Sequence changes in a minibinder against a Brevibacillus SMI1/KNR4 family protein

The target was an SMI1/KNR4 family protein from an unclassified Brevibacillus.

Target sequence: MAIQKLKEILPPPIKAIHTGNEEAFNEFQDKLGVMLPNDYKQFVLTYGVGSIDDFIWVHNPFVENTALNFNEQMSDMLEAYNESRKNHPDHFKFPTFPEKGGILPWGGTDNGDELYWLTQGDPENWKVLIYGTRSSDFVQYALTMTDFLQKVLNKEIICEFFPEDIPSEAPKFTPYE

Starting minibinder, 63 residues: MRRGRRTKRTREQLYEIMFLMREAGLLDIDDDDEFRAAFRAALRARGLNPDDFSGYKFRRRDR

In silico complex, binder last:
């Protein structure tokens, strides 16, 4: 459902790259130790790896580029976050995956914003958490990843951490590896 | 590559700098050039090379 609304505003690319397949996702999830939300898997299968409006980047399990690879970014982001949580626990309050309900990265922006799930309960019910680097602050959305994306792109919601020119008038996904 | 590797060490330093700038009220600077100058100055004050952070755009939503 949510992926169809996203496709209406964000056309899939003609030549998606690093889309994976069902078997590749099964193997990835087994190694990760958790099932991922179906809308995330459908996003990757549909769009592959690349950017939305040259600004929002959804991490990908299958790309070699460490700046875009899901596991590489998860490791780097959570290790760095945990050091900050140790130093400033009143500010960096969230636990990190695989702790219960911990944050799990799924993307980032050219502003250095960080896009997470809150892994509370069933993966289909995971909510979105955004760390706005420019503000050193957090905002939550009771939305799935693809609902968050389509609502931002159709201007139904405004994420305060994103610049005014995001989304563009005609949101575009551009493959990039 | 527009999105080169961002290291764990760079991320740790960025979290710390932004937290400290927030505590000092420096994240309220609206002008992008003025903000970037304050950011680069904060990095230098901690002995860091601002060029290691040049990939972060830090564009702000206008009022």
């Amino acid at each position: 459902m949510a992926i169809q609304k996203l496709k209406e505003i964000l056309p899939p690319p003609i030549k998606a790259i690093h889309t994976g397949n069902e078997e590749a996702f099964n193997e990835f999830q087994d190694k990760l130790g958790v099932m991922l939300p179906n809308d995330y898997k459908q996003f990757v299968l549909t769009y592959g790896v690349g950017s939305i409006d040259d600004f929002i980047w959804v991490h990908n399990p299958f790309v070699e580029n460490t700046a875009l690879n899901f596991n590489e970014q998860m490791s780097d982001m959570l290790e760095a976050y945990n050091e900050s949580r140790k130093n400033h626990p009143d500010h960096f309050k969230f636990p990190t995956f695989p702790e219960k309900g911990g944050i799990l990265p799924w993307g980032g922006t050219d502003n250095g914003d960080e896009l997470y799930w809150l892994t509370q309960g069933d993966p289909e019910n995971w909510k979105v958490l955004i760390y706005g680097t420019r503000s050193s602050d957090f905002v939550q959305y009771a939305l799935t990843m693809t609902d968050f994306l389509q609502k931002v792109l159709n201007k139904e919601i405004i994420c305060e951490f994103f610049p005014e020119d995001i989304p563009s008038e005609a949101p575009k996904f551009t493959p990039y590896e | 590559m527009r999105r080169g590797r961002r290291t764990k060490r760079t991320r740790e330093q960025l979290y710390e700098i932004m937290f400290l700038m927030r505590e000092a009220g420096l994240l309220d600077i609206d002008d992008d050039d003025e903000f970037r100058a304050a950011f680069r100055a904060a990095l230098r004050a901690r002995g860091l090379n601002p060029d290691d952070f040049s990939g972060y755009k830090f564009r702000r939503r206008d009022r």

All structures and binding outcomes described here were predicted by computation, and none was measured.

1. The first mutant carried E12P in helix 1 of the binder, where glutamate had rested against target A80 and E83. The change was predicted to be severely damaging, and the starting design remained the reference. No reliable bound arrangement emerged, probably because proline, which lacks a backbone amide hydrogen, disrupted the helix.

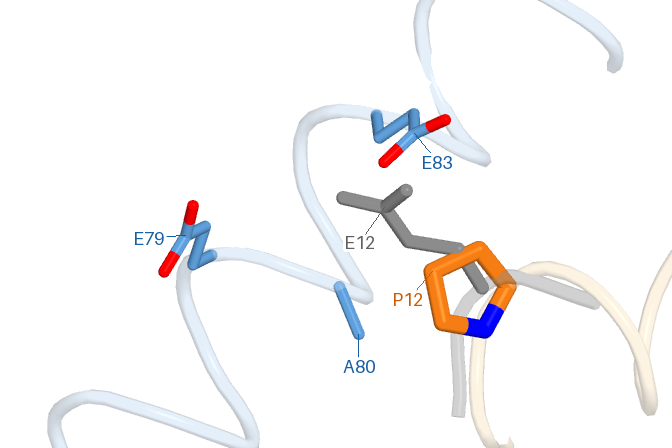
E12P near target E79, A80 and E83, with the old side chain in gray, the new one in orange and target residues in blue. In every panel, a dashed line is a polar contact in that particular model; the discussion ignores those that don't recur across predictions.

2. In M1L+R11F+R22S, the original M1 had touched target Y176. Binder R11 had hydrogen-bonded to target Q73 and paired with E114, while binder R22 had engaged target H91, S135, S136 and D137. The calculation strongly disfavored this mutant. L1 kept its contact, F11 only packed against target D76 and M77, and S22 had no stable partner. Lost polar interactions at either arginine could explain the result.

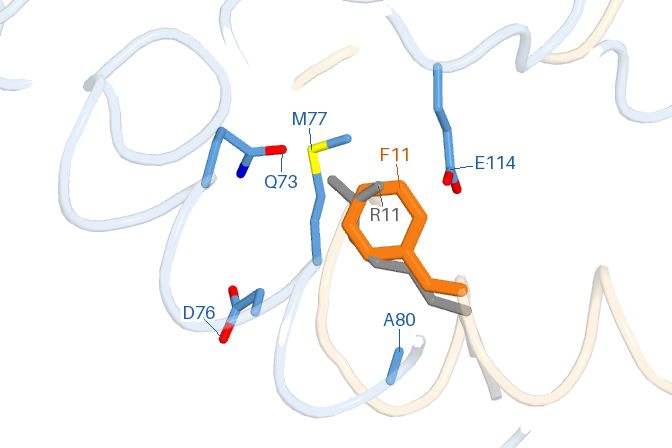
R11F with target Q73, D76, M77, A80 and E114.

3. Y15F+G55D+K57M altered two loop residues near target D110 and a tyrosine that lay among target A80, Y81, S84, F92 and Y131, hydrogen-bonded to E114 and Y116. The mutant was expected to reduce affinity. Contacts at the two loop positions persisted, but F15 made no hydrogen bonds and packed less extensively. The missing hydroxyl was the likeliest cause, although it was not tested alone.

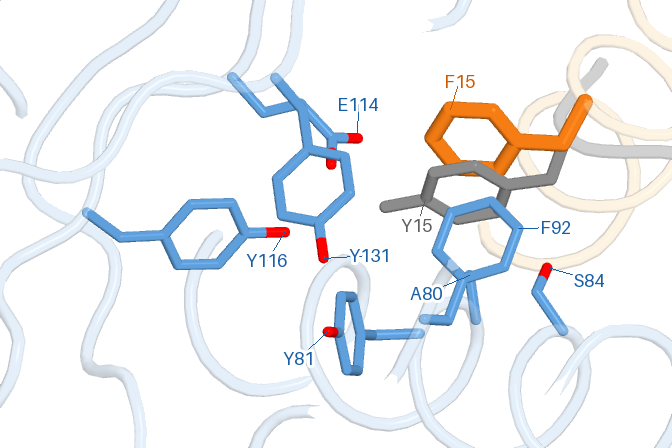
Y15F among target A80, Y81, S84, F92, E114, Y116 and Y131.

4. Before R2K+R5M+E16R, binder R2 had formed a salt bridge with target D54, R5 had grazed target T66, and E16 had hydrogen-bonded to target H88. These changes were predicted to impair binding greatly. K2 only brushed target W57, the other new residues made no lasting contact, and binder Y15 lost part of its packing. The penalty may have been spread over several sites.

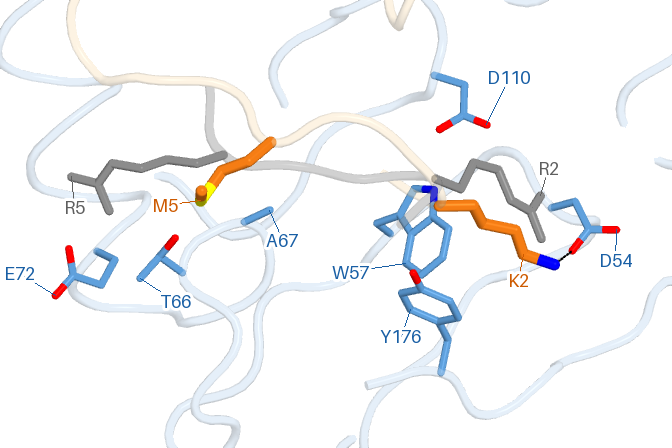
R2K and R5M with target D54, W57, T66, D110 and Y176.

5. L27N+G55S+R61K changed three loop residues. L27 had contacted target R134 and S135, G55 had grazed target D110, and R61 had touched target I158, F162 and P163. The combination was predicted to be advantageous and became the reference. N27 and K61 made fewer contacts than their predecessors, but binder R60 gained a backbone hydrogen bond with target E164. A repositioned tail may have helped, though no single change could be credited.

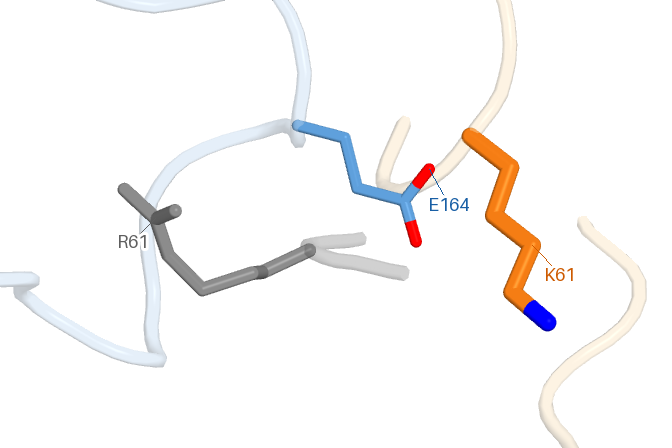
R61K beside target E164, with the old binder overlaid on the new pose.

6. R11Y replaced a helix 1 arginine that touched target Q73 and M77 and formed salt bridges with D76 and E114. Expected to enhance affinity, it was carried into the reference. Tyrosine gave up the salt bridges but kept the hydrogen bond to target Q73 and packed along Q73, D76 and M77. Binder R2 also regained its pairing with target D54. A ring with a polar tip apparently suited this site, since the earlier phenylalanine had packed without hydrogen bonding.

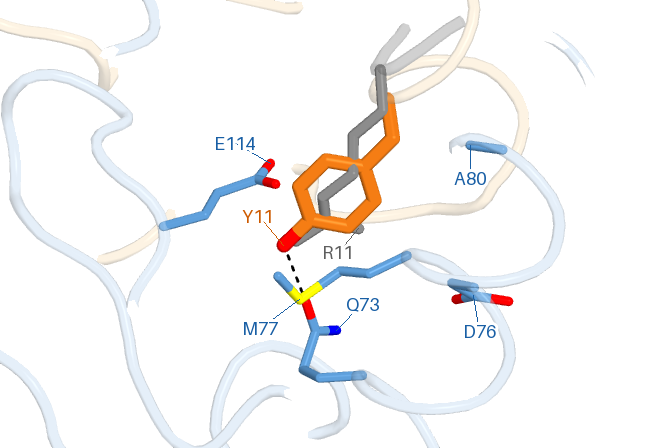
R11Y with target Q73, D76, M77, A80 and E114.

7. R22K exchanged an arginine that lay against target H91 and S136 and bonded to the S135 backbone. It was predicted to be tolerated, without benefit, and was not retained. Lysine bonded to the backbone of target S136 instead, suggesting that another long hydrogen-bond donor could serve here.

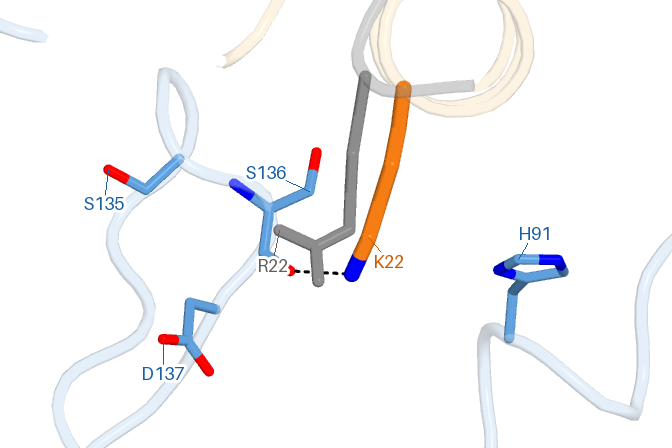
R22K with target H91, S135, S136 and D137.

8. The methionine replaced in M18Y had packed from helix 1 onto target T133 and R134. This mutant was heavily disfavored by the calculation. The binder could not be placed with confidence, possibly because a rigid ring did not fit the space occupied by flexible methionine.

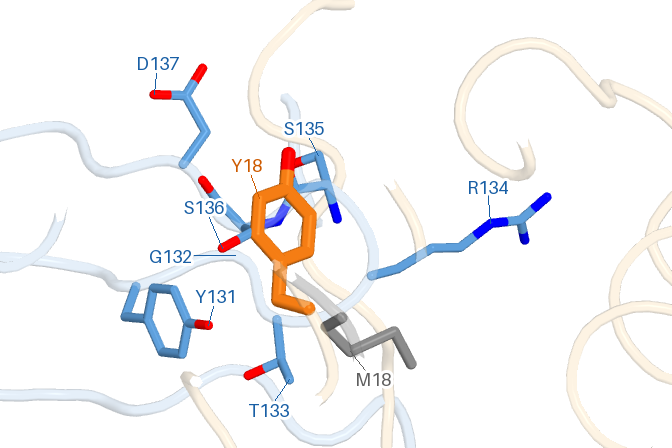
M18Y overlaid on the earlier pose, beside target residues Y131 through D137.

9. I29T altered a loop residue whose backbone hydrogen-bonded to target R134. Predicted binding was essentially unchanged, and the reference stood. Threonine preserved the bond, as might be expected of a main-chain contact, and gains and losses elsewhere appeared to balance.

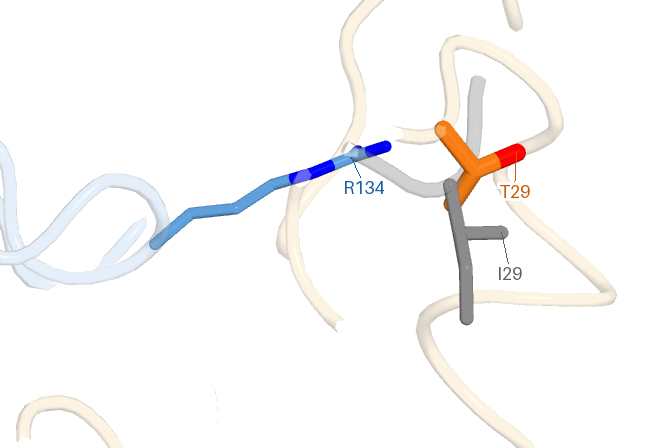
I29T next to target R134.

10. In E12K+F35R+S55A, the original residues had touched target A80, R134 and, marginally, D110, respectively. A large reduction in affinity was expected. No dependable complex was obtained, so contacts could not identify the cause. One possibility was repulsion between the new arginine and target R134.

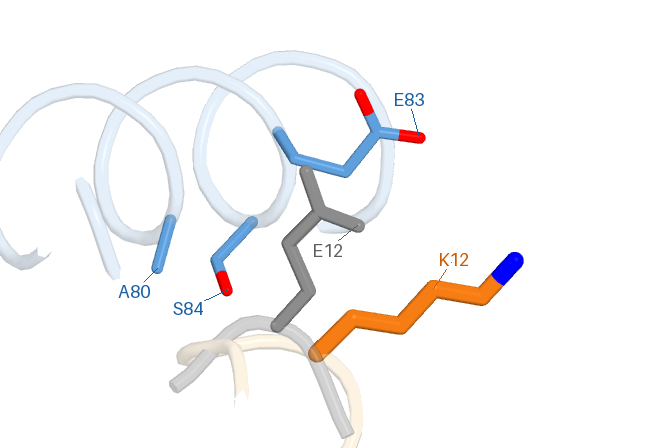
E12K with target A80, E83 and S84.

11. K8G+D32L+R60S replaced three charged residues. K8 had paired with target E79, D32 had paired with target R134, and R60 had contacted target R134 and E164. The mutant was predicted to be highly damaging. Both salt bridges disappeared, G8 made only a backbone bond to target D76, and S60 kept just glancing contacts. Lost charge pairing probably contributed, and glycine may also have loosened helix 1.

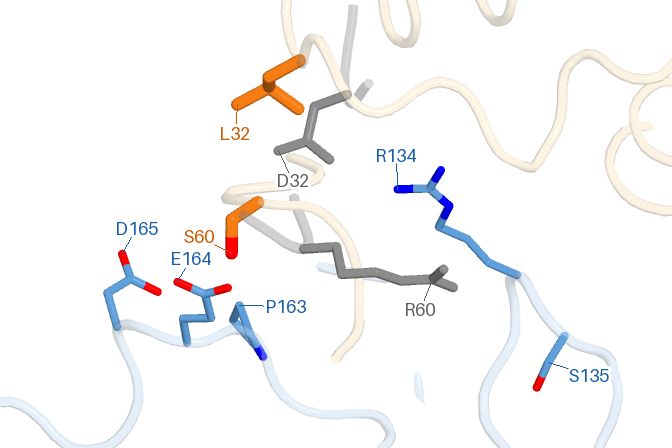
R60S and D32L with target R134, S135, P163, E164 and D165.

12. R60K changed a tail arginine that lay against the similarly charged target R134 and shared a backbone bond with E164. The calculation neither favored nor disfavored it, and the reference was kept. Lysine no longer touched target R134, retained the E164 bond and reached the E160 backbone, apparently an even exchange.

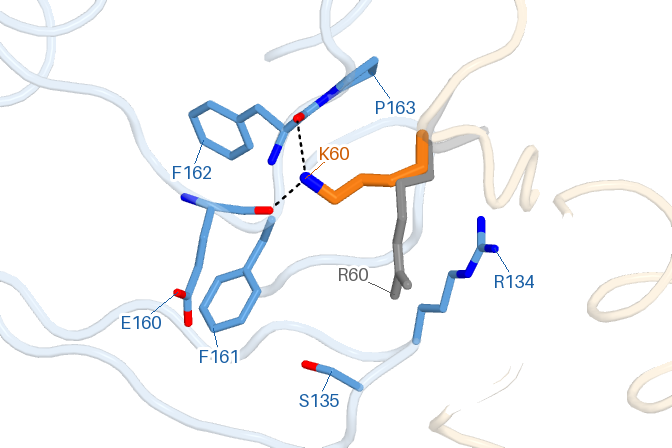
R60K with target R134, S135 and E160 through P163.

13. Before R6M+Y11R+D32I, binder R6 had contacted target A67 and Q73, Y11 had lain along target Q73, D76 and M77, and D32 had paired with target R134. Binding was predicted to be sharply impaired. R11 recovered its salt bridge with target E114, but M6 and I32 scarcely reached the target, and binder R2 lost contacts. Reversing the favorable R11Y change probably explained part of the decline, with the broken R134 pairing a plausible addition.

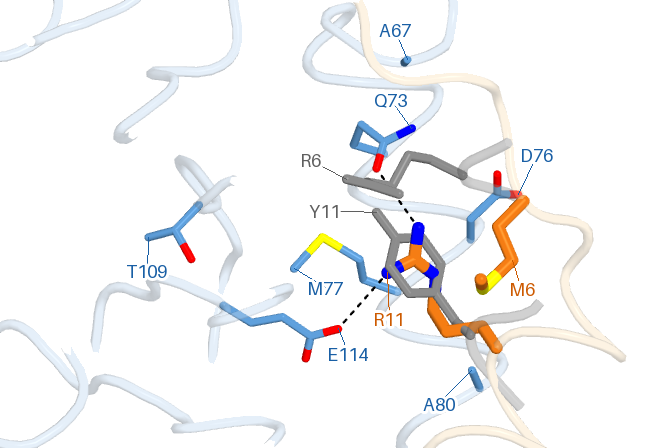
Y11R and R6M with target A67, Q73, D76, M77 and E114.

14. T7S+Y11R+D62R combined the same reversion with changes at T7, which had grazed target D76, and D62, which had sat near the like charge of target D165. The calculation disfavored the mutant. R62 packed against target E164, S7 had no stable contact, and binder R2 again lost its hold on target D54. Any relief of repulsion seemed too small to offset removal of the tyrosine.

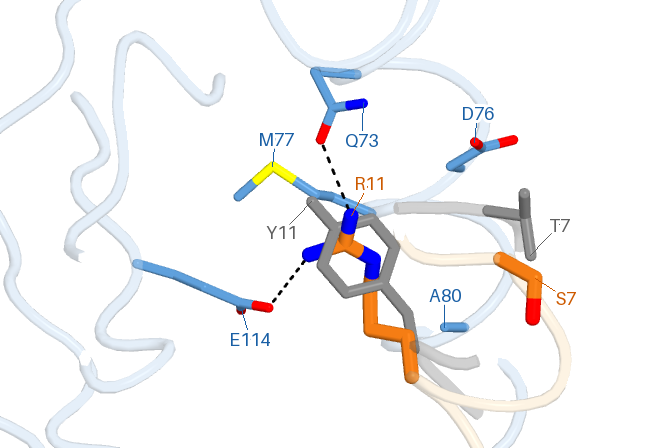
Y11R and T7S with target Q73, D76, M77, A80 and E114.

15. Y15L+R59L+D62K replaced the tyrosine bonded to target E114, an arginine paired with target D165, and the aspartate near that same residue. It was expected to reduce affinity substantially. No credible binding mode was found. Leucine could supply neither the ring nor the hydroxyl of Y15, but its effect could not be separated from the tail changes.

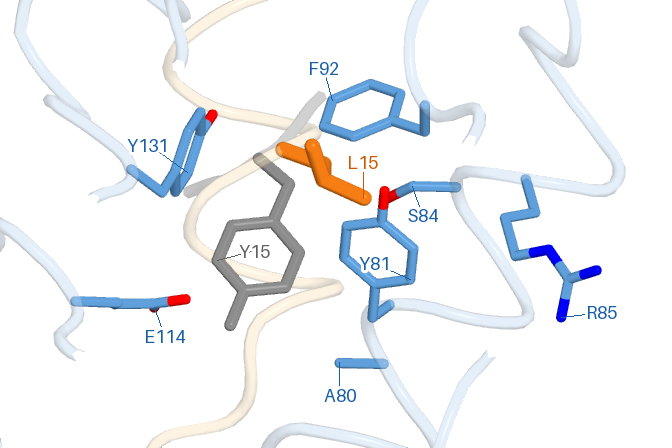
Y15L overlaid on the earlier pose, among target A80, Y81, S84, F92, E114 and Y131.

16. F35S changed the helix 2 phenylalanine that rested on target R134. This single change was predicted to be severely damaging. The binder's placement became uncertain, suggesting that the ring supported the R134 contact, the binder's own fold, or both. This was consistent with the earlier mutant containing F35R.

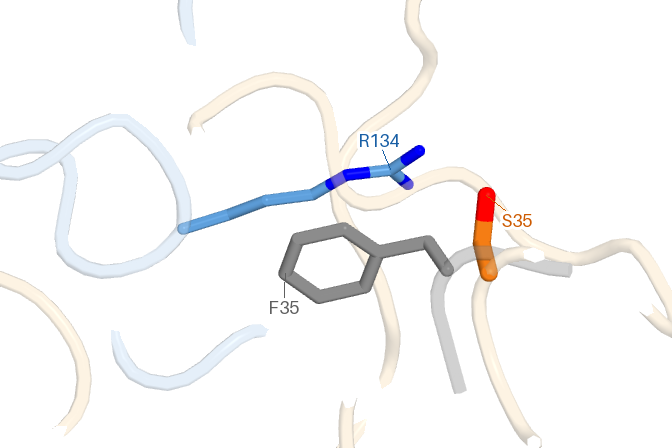
F35S overlaid on the earlier pose, beside target R134.

17. In F19L, the original helix 1 ring had packed against target H88, H91 and F92. The calculation strongly disfavored the replacement. The binder adopted a different pose, with L19 against target D76. Hydrophobicity alone therefore seemed insufficient at this aromatic patch, which may require a flat ring.

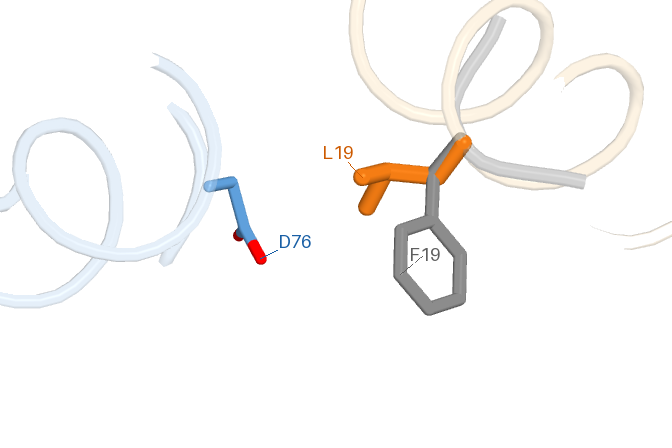
F19L near target D76, with the old binder overlaid on the new pose.

18. R60W again replaced the tail arginine that contacted target R134 and E164. It was predicted to be tolerated, with no clear gain, and was not adopted. Tryptophan packed against target N111 and R134 and bonded to the F161 backbone. Together with R60K, this suggested that the position accepted different large side chains and did not require a charge.

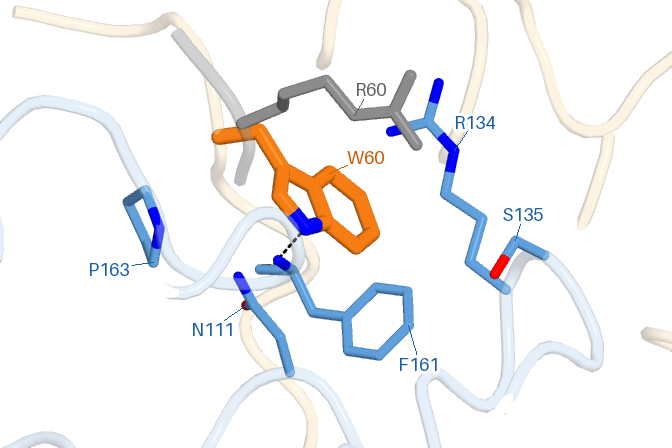
R60W with target N111, R134, S135, F161 and P163.

The best design was mutant 6, which carried R11Y+L27N+G55S+R61K. It was predicted to bind far better than the starting design, through a confidently modelled interface.

Final sequence: MRRGRRTKRTYEQLYEIMFLMREAGLNDIDDDDEFRAAFRAALRARGLNPDDFSSYKFRRKDR

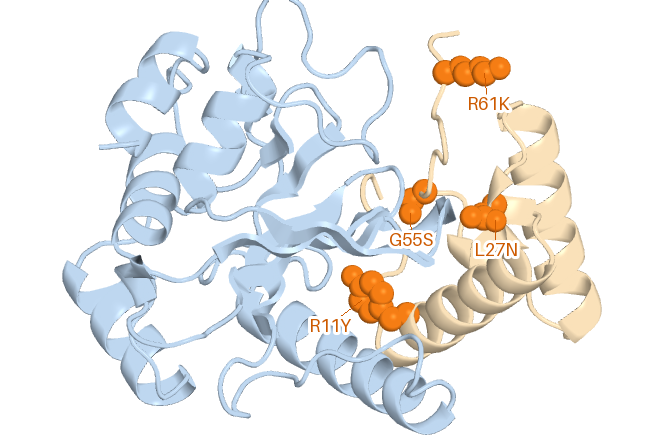
The final complex, with the target in pale blue, the binder in pale orange and side chains that differ from the start as orange spheres.

Overall, the predictions favored a binder that presents aromatic residues along helix 1. These were tyrosine at position 11 against target Q73, D76 and M77, tyrosine at 15 bonded to target E114, and phenylalanine at 19 against target H88, H91 and F92. Around target R134, they favored flexible methionine at binder position 18 and phenylalanine at 35. Salt bridges from binder R2, K8 and D32 to target D54, E79 and R134, respectively, also appeared useful, although these residues were changed only in combinations. The advantage of N27, S55 and K61 likewise belonged to the set as a whole.

The calculation left room for lysine at binder position 22, threonine at 29, and lysine or tryptophan at 60. It argued against proline within helix 1, tyrosine at 18 and loss of the ring at 19 or 35, and it disfavored every combination that removed the tyrosine at 11 or 15.